Client: The target is the kinetochore protein Mis18 from Schizosaccharomyces.

Target sequence: MSQTETSHSGYIDFKKESQPSVFQCKKCFQIVGDSNAWVISHREYLSFTLSDAVENSVRVEDTFKRSDDGLCVYSELSCTRCNEVIGKVYNSTPIYLDDIRDMYTFSMDKLQAYQLGNKTVNPEGLTRYQVDLEMREDIIKLKSFCLSLYEKFELHDETLRSVKETISSLKKPKIEGKEGKKEKARTYSKRTRK

Starting nanobody: QVQLVESGGGLVQPGGSLRLSCVDSRSDVTYIKANWYRQAPGKERELVAALFKNGNTAYADSVKGRFTISRDNAKNTVYLQMRDLKPEDTAVYYCNLRTKGGGSEDPWGQGTQVTVSS

In silico complex, binder last:
């Protein structure tokens, strides 16, 4: 997280986040989107999905196609500059893919990532970005799971506390002082005579 | 609450034309995608035309070149212009206006009947 100070700024933000990545067509380098629009990636399909694309950078082809497994209907996405097919828009999906429906899903092998302020294209940028996002998603899931466990623990602890109080109430001396005082008094009386 | 009202259907002879309209009761919602589906008796509902927010369109092969989807944002209305109608275009036509990608099921309206017969 180092930030090069600009010559015109006296302001330093120690929590400034990393610059977004820009996605370009690998063939012609036209910019088609950036990581601010990131939705999800699917490693098994070697693809990632953006909620938006740069205006006039991609063309949705005008023919519907059906996926090989028959479960999806999609339209191909082409780069407007070089006409290379670079992705898909899924028009119909099963429920487990509904998070990509009607969004821009790009093929990883057709794009490259470029981080703003970086003079070189990082050929591993898309893969690293995907891994980082997957790790963030896993952390969020783990936090949610831990909160659920904590809530269950609190309920169990409260139940145990209630049981302990109930057991303590059952063991509290009943008014045995009255019964014990009688025995003590009888014993005492015996002992005192004379 | 979303209410979609399709209109403009009717009986037409082969080769004829119809223009379907789809109006959403919500007047100021920005749509990311507009779709037209159709369902013929005994068949599954199929997607026939889509209009994306960037202006791109896509069509089923069976209607390409004959159908045109368009939008009038001032009237919050999506149109399906159908030309050179054929008996196989006979179906109930439904519109679908998406406000965001992913996630939610879209409500279906009652649709508008298009019948093409000689």
């Amino acid at each position: 997280m180092s930030q090069t100070e600009t010559s015109h700024s006296g302001y330093i933000d120690f929590k400034k986040e990393s610059q977004p990545s820009v996605f370009q067509c690998k063939k012609c380098f036209q910019i088609v989107g950036d990581s601010n629009a990131w939705v999800i990636s699917h490693r098994e399909y070697l693809s990632f999905t953006l909620s938006d694309a740069v205006e006039n950078s991609v063309r949705v082809e005008d023919t519907f196609k059906r996926s090989d497994d028959g479960l999806c209907v999609y339209s191909e996405l082409s780069c407007t500059r070089c006409n290379e097919v670079i992705g898909k828009v899924y028009n119909s999906t099963p429920i487990y893919l509904d998070d990509i429906r009607d969004m821009y899903t790009f093929s990883m092998d057709k794009l490259q990532a470029y981080q703003l302020g970086n003079k070189t294209v990082n050929p591993e940028g898309l893969t690293r970005y995907q891994v980082d996002l997957e790790m963030r998603e896993d952390i969020i899931k783990l936090k949610s799971f831990c909160l659920s466990l904590y809530e269950k623990f609190e309920l169990h602890d409260e139940t145990l506390r209630s049981v302990k109080e109930t057991i303590s109430s059952l063991k509290k001396p009943k008014i045995e002082g009255k019964e014990g005082k009688k025995e003590k008094a009888r014993t005492y009386s015996k002992r005192t005579r004379k | 609450q979303v209410q979609l009202v399709e209109s403009g259907g009717g009986l037409v002879q082969p080769g004829g034309s119809l223009r379907l309209s789809c109006v959403d009761s919500r007047s100021d919602v920005t749509y990311i995608k507009a779709n037209w589906y159709r369902q013929a008796p005994g068949k599954e509902r199929e997607l026939v035309a889509a209009l994306f927010k960037n202006g791109n369109t896509a069509y089923a092969d069976s209607v390409k070149g004959r159908f045109t989807i368009s939008r009038d944002n001032a009237k919050n209305t999506v149109y399906l212009q159908m030309r050179d109608l054929k008996p196989e275009d006979t179906a109930v036509y439904y519109c679908n206006l998406r406000t965001k990608g992913g996630g939610s099921e879209d409500p279906w309206g009652q649709g508008t009947q298009v019948t093409v017969s000689s």

Consultant: The structures and effects on binding discussed here come from computer prediction, so they are plausible estimates rather than measurements.

Client: Numbering each chain sequentially, what does Phe52Arg do in the nanobody?

Consultant: Phe52, in CDR2, rests against Val60 and Val89 on the target's strands. Predicted binding is greatly reduced, and the model finds no reliable placement for the nanobody. A charged group is probably a poor replacement for an aromatic ring on this hydrophobic patch. The starting design remains the baseline, our best so far.

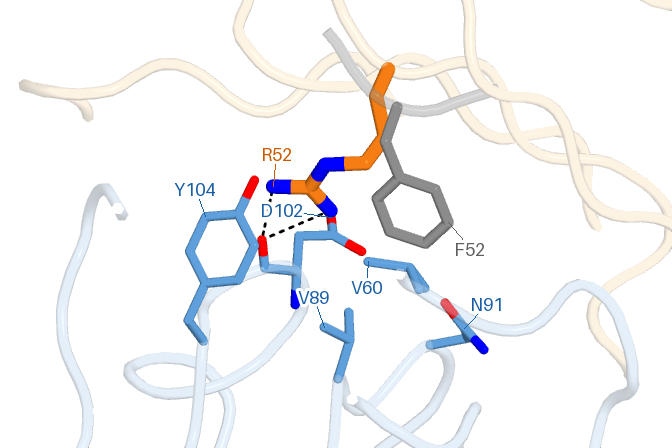
Phe52Arg near target Val60 and Val89, with the old side chain gray, the new one orange and target residues blue. Dashes in these pictures mark polar contacts in a single prediction; the description keeps to bonds found in a majority of the models.

Client: What about Ser104Phe?

Consultant: Ser104, in CDR3, only grazes target Arg101. This design comes out far behind in the prediction, with no dependable binding position. A bulky ring may not suit this polar edge, though so light a contact explains little.

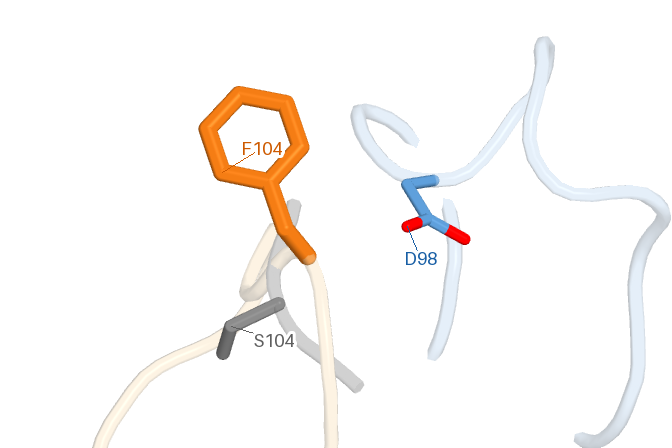
Ser104Phe near target Asp98.

Client: And Arg98Ser?

Consultant: Arg98, in CDR3, forms a salt bridge with target Asp102 but also lies near the like charge of target Arg101. The predicted effect is negative, and the placement becomes uncertain. Serine removes both the attraction and the repulsion, and may offer too little in their place.

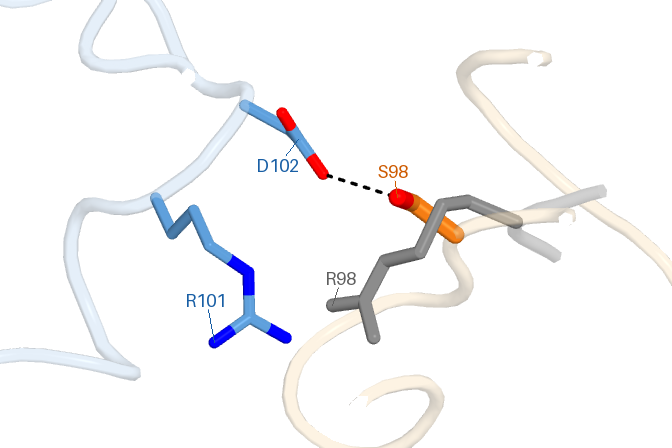
Arg98Ser with target Arg101 and Asp102.

Client: How does Asn54Ser + Gly103Ser fare?

Consultant: Asn54, in CDR2, brushes target Val58, while Gly103, in CDR3, lightly touches target Asp98 and Arg101. The modelled interaction gets much weaker, without a trustworthy arrangement of the chains. These faint contacts don't explain the drop, and neither substitution can be singled out.

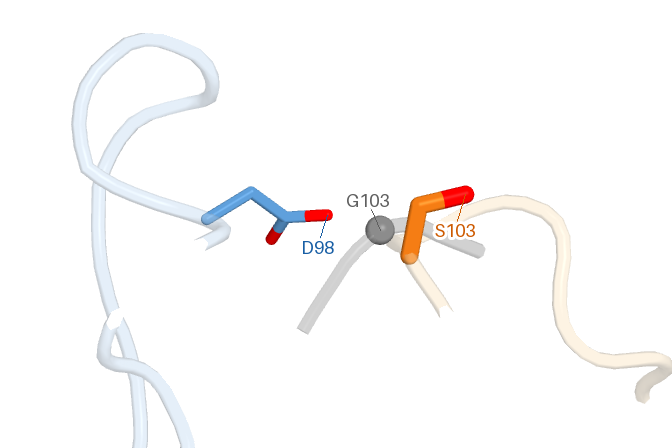
Gly103Ser near target Asp98.

Client: What happens with Tyr59Asp?

Consultant: Tyr59, in CDR2, pairs its backbone with those of target Asp62 and Phe64 through hydrogen bonds. The substitution is expected to hurt badly, and the nanobody no longer docks convincingly. Aspartate has the same backbone atoms, but it may destabilize the local structure or bring negative charge too near target Asp62.

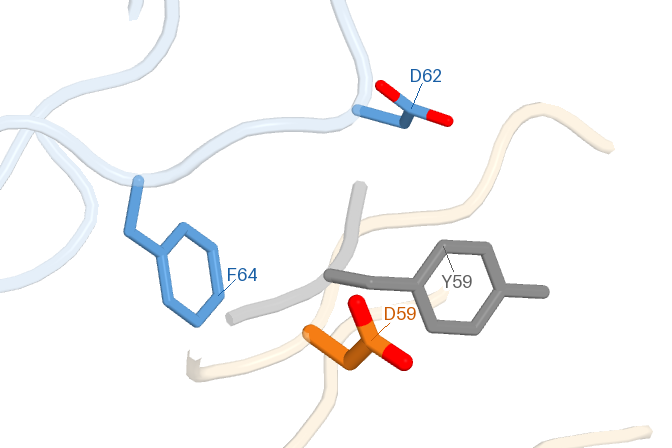
Tyr59Asp with target Asp62 and Phe64.

Client: What does Asn54Ile do?

Consultant: This is the asparagine that skims target Val58. Predicted binding is sharply reduced, with no clear binding position. Asparagine often supports tight turns, so the shape of CDR2 may matter more here than the contact. That could also apply to the earlier serine, although it was not tested alone.

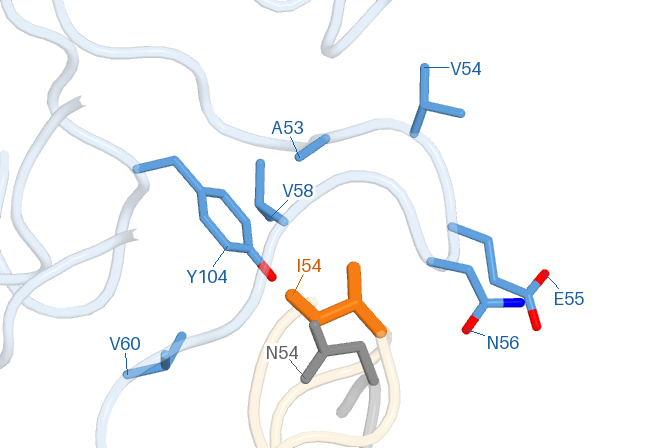
Asn54Ile among target residues including Val54, Val58 and Val60.

Client: How about Lys33Leu?

Consultant: Lys33, in CDR1, hydrogen-bonds to target Asn91 and lies against target Asp102, forming a salt bridge. The predicted effect is strongly negative, and the docking is unreliable. Leucine keeps a hydrocarbon chain but lacks the charged amino group that both partners probably need.

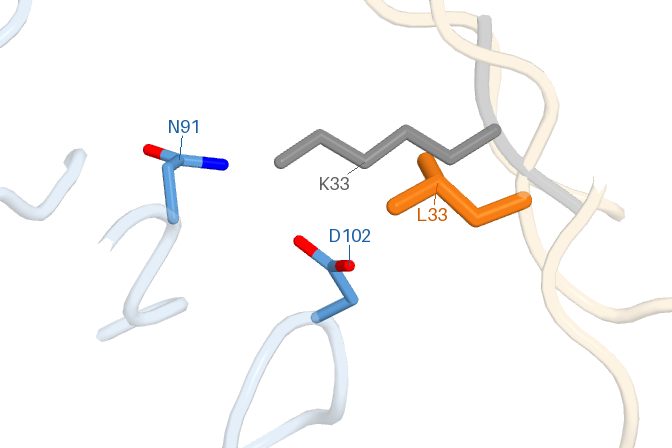
Lys33Leu with target Asn91 and Asp102.

Client: And Ala58Gly?

Consultant: Ala58, in CDR2, sits against target Asp62 and Phe64. The design falls far behind in the prediction and has no settled placement. Glycine removes the methyl group and adds flexibility, which may loosen the backbone pairing of the neighboring Tyr59.

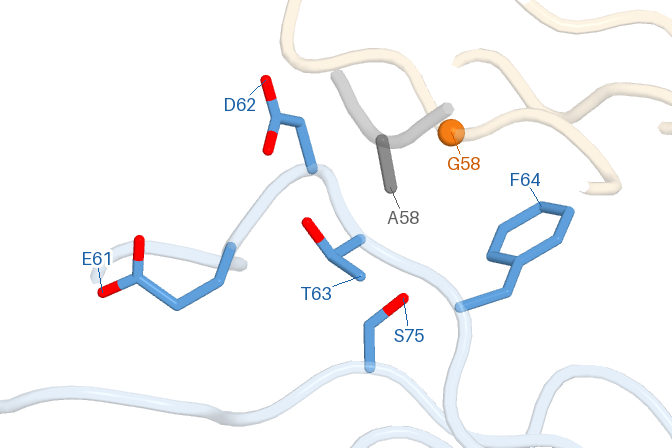
Ala58Gly near target Asp62, Thr63 and Phe64.

Client: What does Arg98Val give?

Consultant: The baseline arginine is attracted to target Asp102 and repelled by target Arg101. Predicted binding is greatly improved, and this design becomes the baseline. Val98 nestles against target Asp102, with the salt bridge and the repulsion both gone. Serine also removed the charge and came out behind, so valine probably adds something of its own, such as a snug fit or a branched side chain that steadies the base of CDR3.

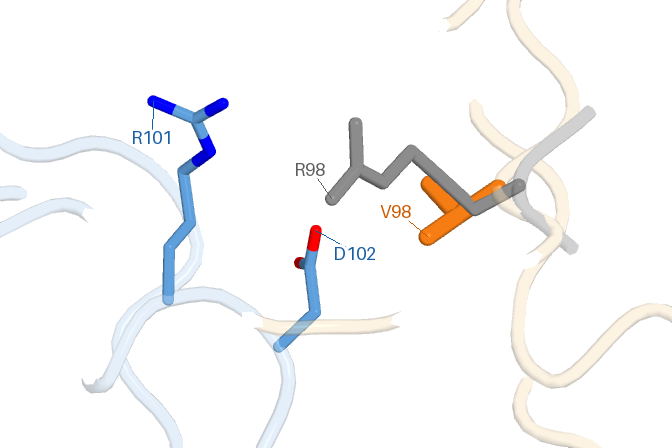
Arg98Val with target Arg101 and Asp102.

Client: With Val98 in place, what about Lys53Arg + Gly102Asn?

Consultant: Lys53, in CDR2, makes a salt bridge with target Asp52, and Gly102, in CDR3, hydrogen-bonds backbone to backbone with target Arg101. The pair is expected to hurt considerably, and no reliable complex emerges. Arginine keeps the charge, so I would suspect that the loop needs glycine's small size or flexibility, but the two effects can't be separated.

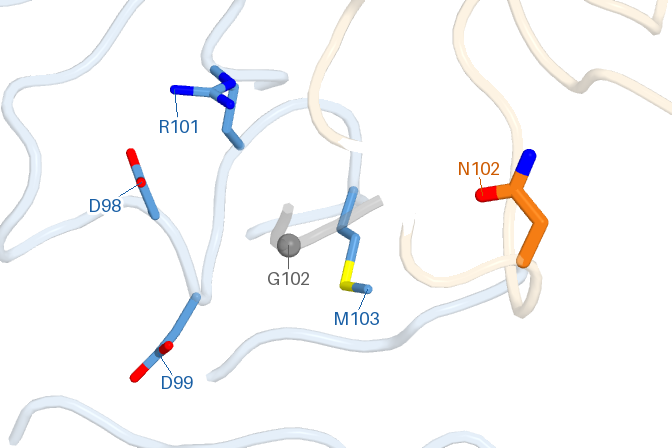
Gly102Asn, laid onto the baseline's pose, near target Asp98, Arg101 and Met103.

Client: How does Ile32Thr + Lys53Tyr compare?

Consultant: Ile32, in CDR1, makes only glancing contact with target Asp102, while Lys53 pairs with target Asp52. The modelled interaction gets far weaker, and the nanobody's position is uncertain. Tyrosine cannot keep the salt bridge, and threonine might support CDR1 less well. Either could be responsible.

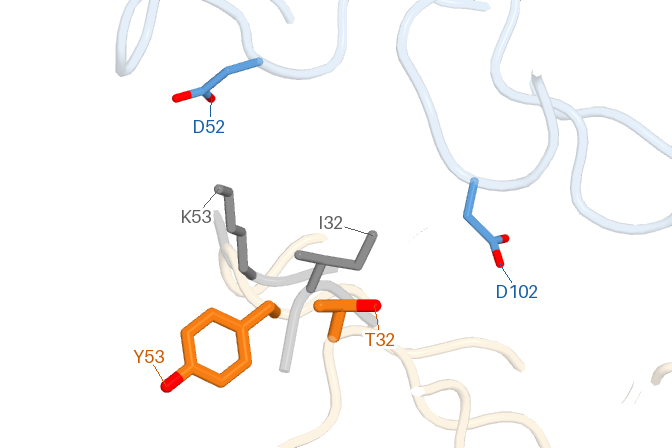
Ile32Thr + Lys53Tyr with target Asp52 and Asp102.

Client: What is the effect of Ala50Arg?

Consultant: Ala50, in CDR2, lies against the ring of target Phe64. Predicted binding is heavily reduced, with no convincing fit between the chains. A space suited to a methyl group probably cannot hold a long, charged side chain.

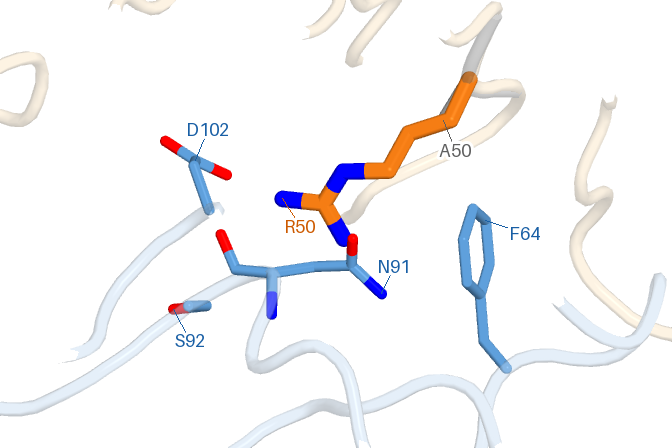
Ala50Arg, laid onto the baseline's pose, near target Phe64, Asn91 and Asp102.

Client: And Ala58Gly on the Val98 baseline?

Consultant: The alanine still contacts target Asp62 and Phe64. This design comes out far behind in the prediction, again lacking a dependable placement. The same result on both backgrounds suggests that this small side chain matters whichever of the two residues occupies nanobody position 98.

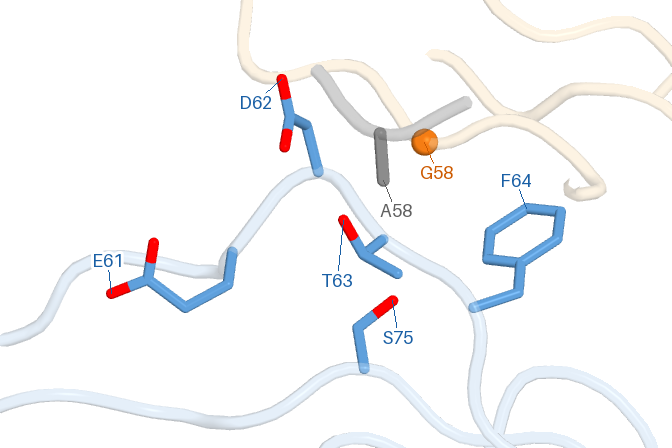
Ala58Gly beside target Asp62, Thr63 and Phe64.

Client: What about Lys33Thr?

Consultant: The lysine bridges target Asn91 and Asp102. The predicted effect is very negative, and the model cannot place the nanobody with confidence. Threonine can form hydrogen bonds, but it is short and neutral. Taken with leucine, this suggests that the position needs lysine's reach and positive charge.

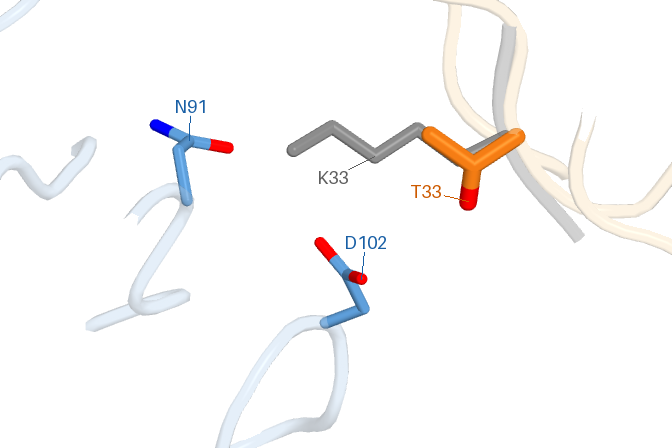
Lys33Thr, laid onto the baseline's pose, with target Asn91 and Asp102.

Client: How does Gly101Pro + Gly103Ser do?

Consultant: Both are in CDR3. Gly101 just brushes target Arg101, Asp102 and Met103, and Gly103 has a backbone hydrogen bond to target Arg101. Predicted binding is improved, making this the new baseline. Pro101 presses against target Asp102 and Met103, Ser103 keeps the hydrogen bond, and the nanobody's Gly102 gains backbone hydrogen bonds to target Arg101 and Asp102. Replacing these glycines may hold the loop in a useful shape, though the credit belongs to the pair. It also shows that Ser103, part of an earlier unfavorable pair, can be accommodated in this setting.

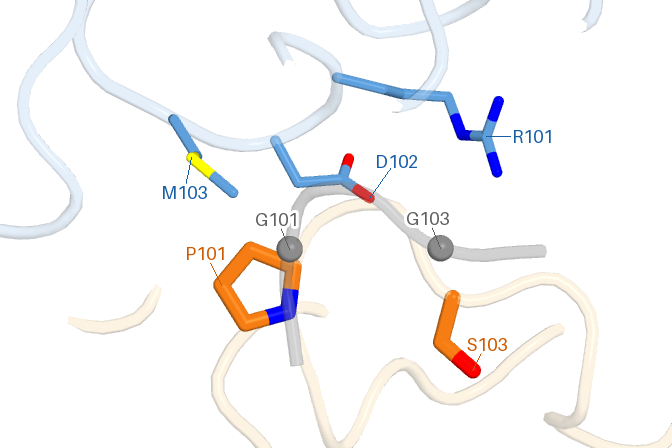
Gly101Pro + Gly103Ser with target Arg101, Asp102 and Met103.

Client: From there, what does Asp28Gly + Phe52Arg do?

Consultant: Asp28, in CDR1, has no lasting contact with the target, while Phe52 covers target Val60 and Val89. The modelled interaction gets much weaker. Gly28 makes no steady contact either, and Arg52 trades the valines for a hydrogen bond to target Asn91 and a salt bridge with target Asp102. The nanobody's Asn56 stops resting on target Val60, and Pro101 and Gly102 lose contacts with target Asp102. The new polar bonds apparently don't repay those losses.

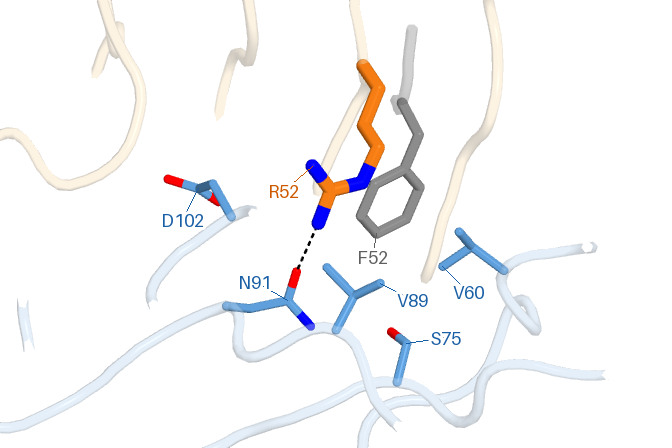
Phe52Arg with target Val60, Val89, Asn91 and Asp102.

Client: And Thr30Asp + Phe52Arg?

Consultant: Thr30, also in CDR1, has no consistent target contact, and Phe52 sits on the same valines. The combination is expected to hurt a great deal. Asp30 finds no steady partner, and Arg52 hydrogen-bonds to target Asn91. The nanobody again loses Asn56's packing against target Val60 and Gly102's hydrogen bond to target Asp102. The shared arginine is the likelier cause.

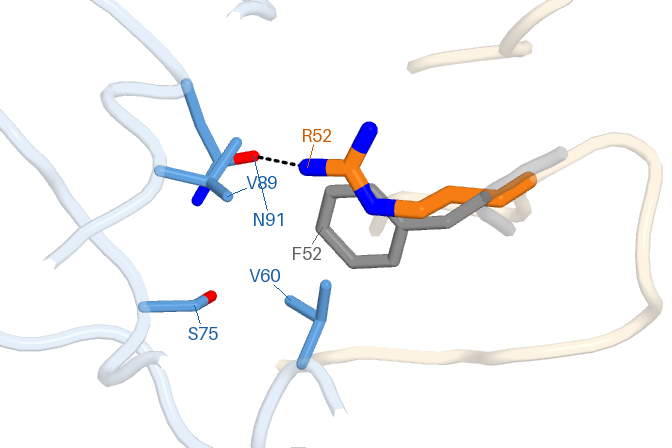
Phe52Arg with target Val60, Val89 and Asn91.

Client: What about Phe52Arg alone on this baseline?

Consultant: The ring being replaced still covers target Val60 and Val89. Predicted binding is greatly reduced, so the baseline stays. Arg52 only grazes target Val89, Asn91 and Asp102. Asn56 loses its packing on target Val60, and Pro101 and Gly102 lose contacts with target Asp102. This substitution is enough for a large predicted loss without either CDR1 change, probably because the ring both covers the hydrophobic patch and helps seat the other contacts.

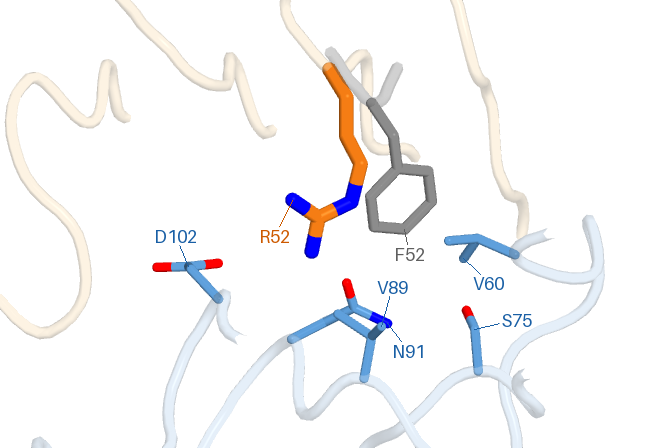
Phe52Arg near target Val60, Val89, Asn91 and Asp102.

Client: Which design is best overall?

Consultant: Arg98Val + Gly101Pro + Gly103Ser comes out far ahead of the start in the prediction, with a confidently modelled interface.

Its sequence is: QVQLVESGGGLVQPGGSLRLSCVDSRSDVTYIKANWYRQAPGKERELVAALFKNGNTAYADSVKGRFTISRDNAKNTVYLQMRDLKPEDTAVYYCNLVTKPGSSEDPWGQGTQVTVSS

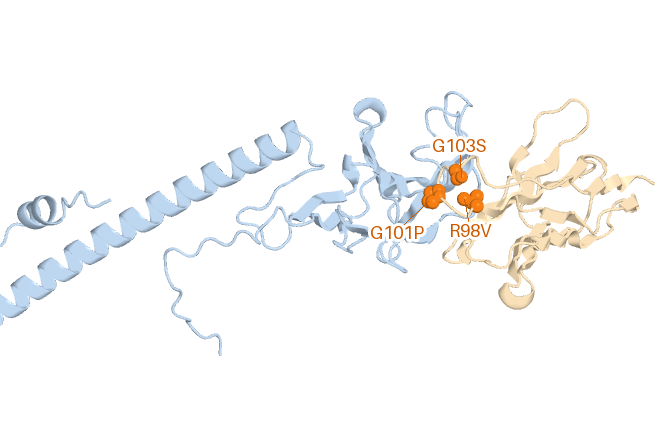
The whole final complex, with the target pale blue, the nanobody pale orange and the side chains that differ from the start as orange spheres.

Client: So what does this target want from a binder?

Consultant: The predictions favor hydrophobic cover for target Val60, Val89 and Phe64. The nanobody's Phe52 covers the valines, while the small Ala50 and Ala58 fit against target Phe64 together with framework Leu47. Around them, Tyr59 pairs with the backbone of target Asp62 and Phe64, Asn56 hydrogen-bonds to the backbone of target Val60, and framework Lys64 engages target Asp62 and Thr63. Leu47, Asn56 and Lys64 were never varied, so their preferences are unknown.

Near target Asn91 and Asp102, the predictions favor a long, positive side chain at nanobody position 33. They prefer compact, nonpolar valine at nanobody position 98, although it is not among the final design's main contacts. For the target loop from Arg101 to Met103, they favor Pro101, Gly102 and Ser103 in CDR3, which offer close packing and backbone hydrogen bonds.

They disfavor arginine at nanobody positions 50 and 52, glycine at 58, aspartate at 59, serine at 98 and the neutral replacements tried for Lys33. Lightly touching positions also call for care, since Asn54Ile and Ser104Phe each bring a large predicted loss.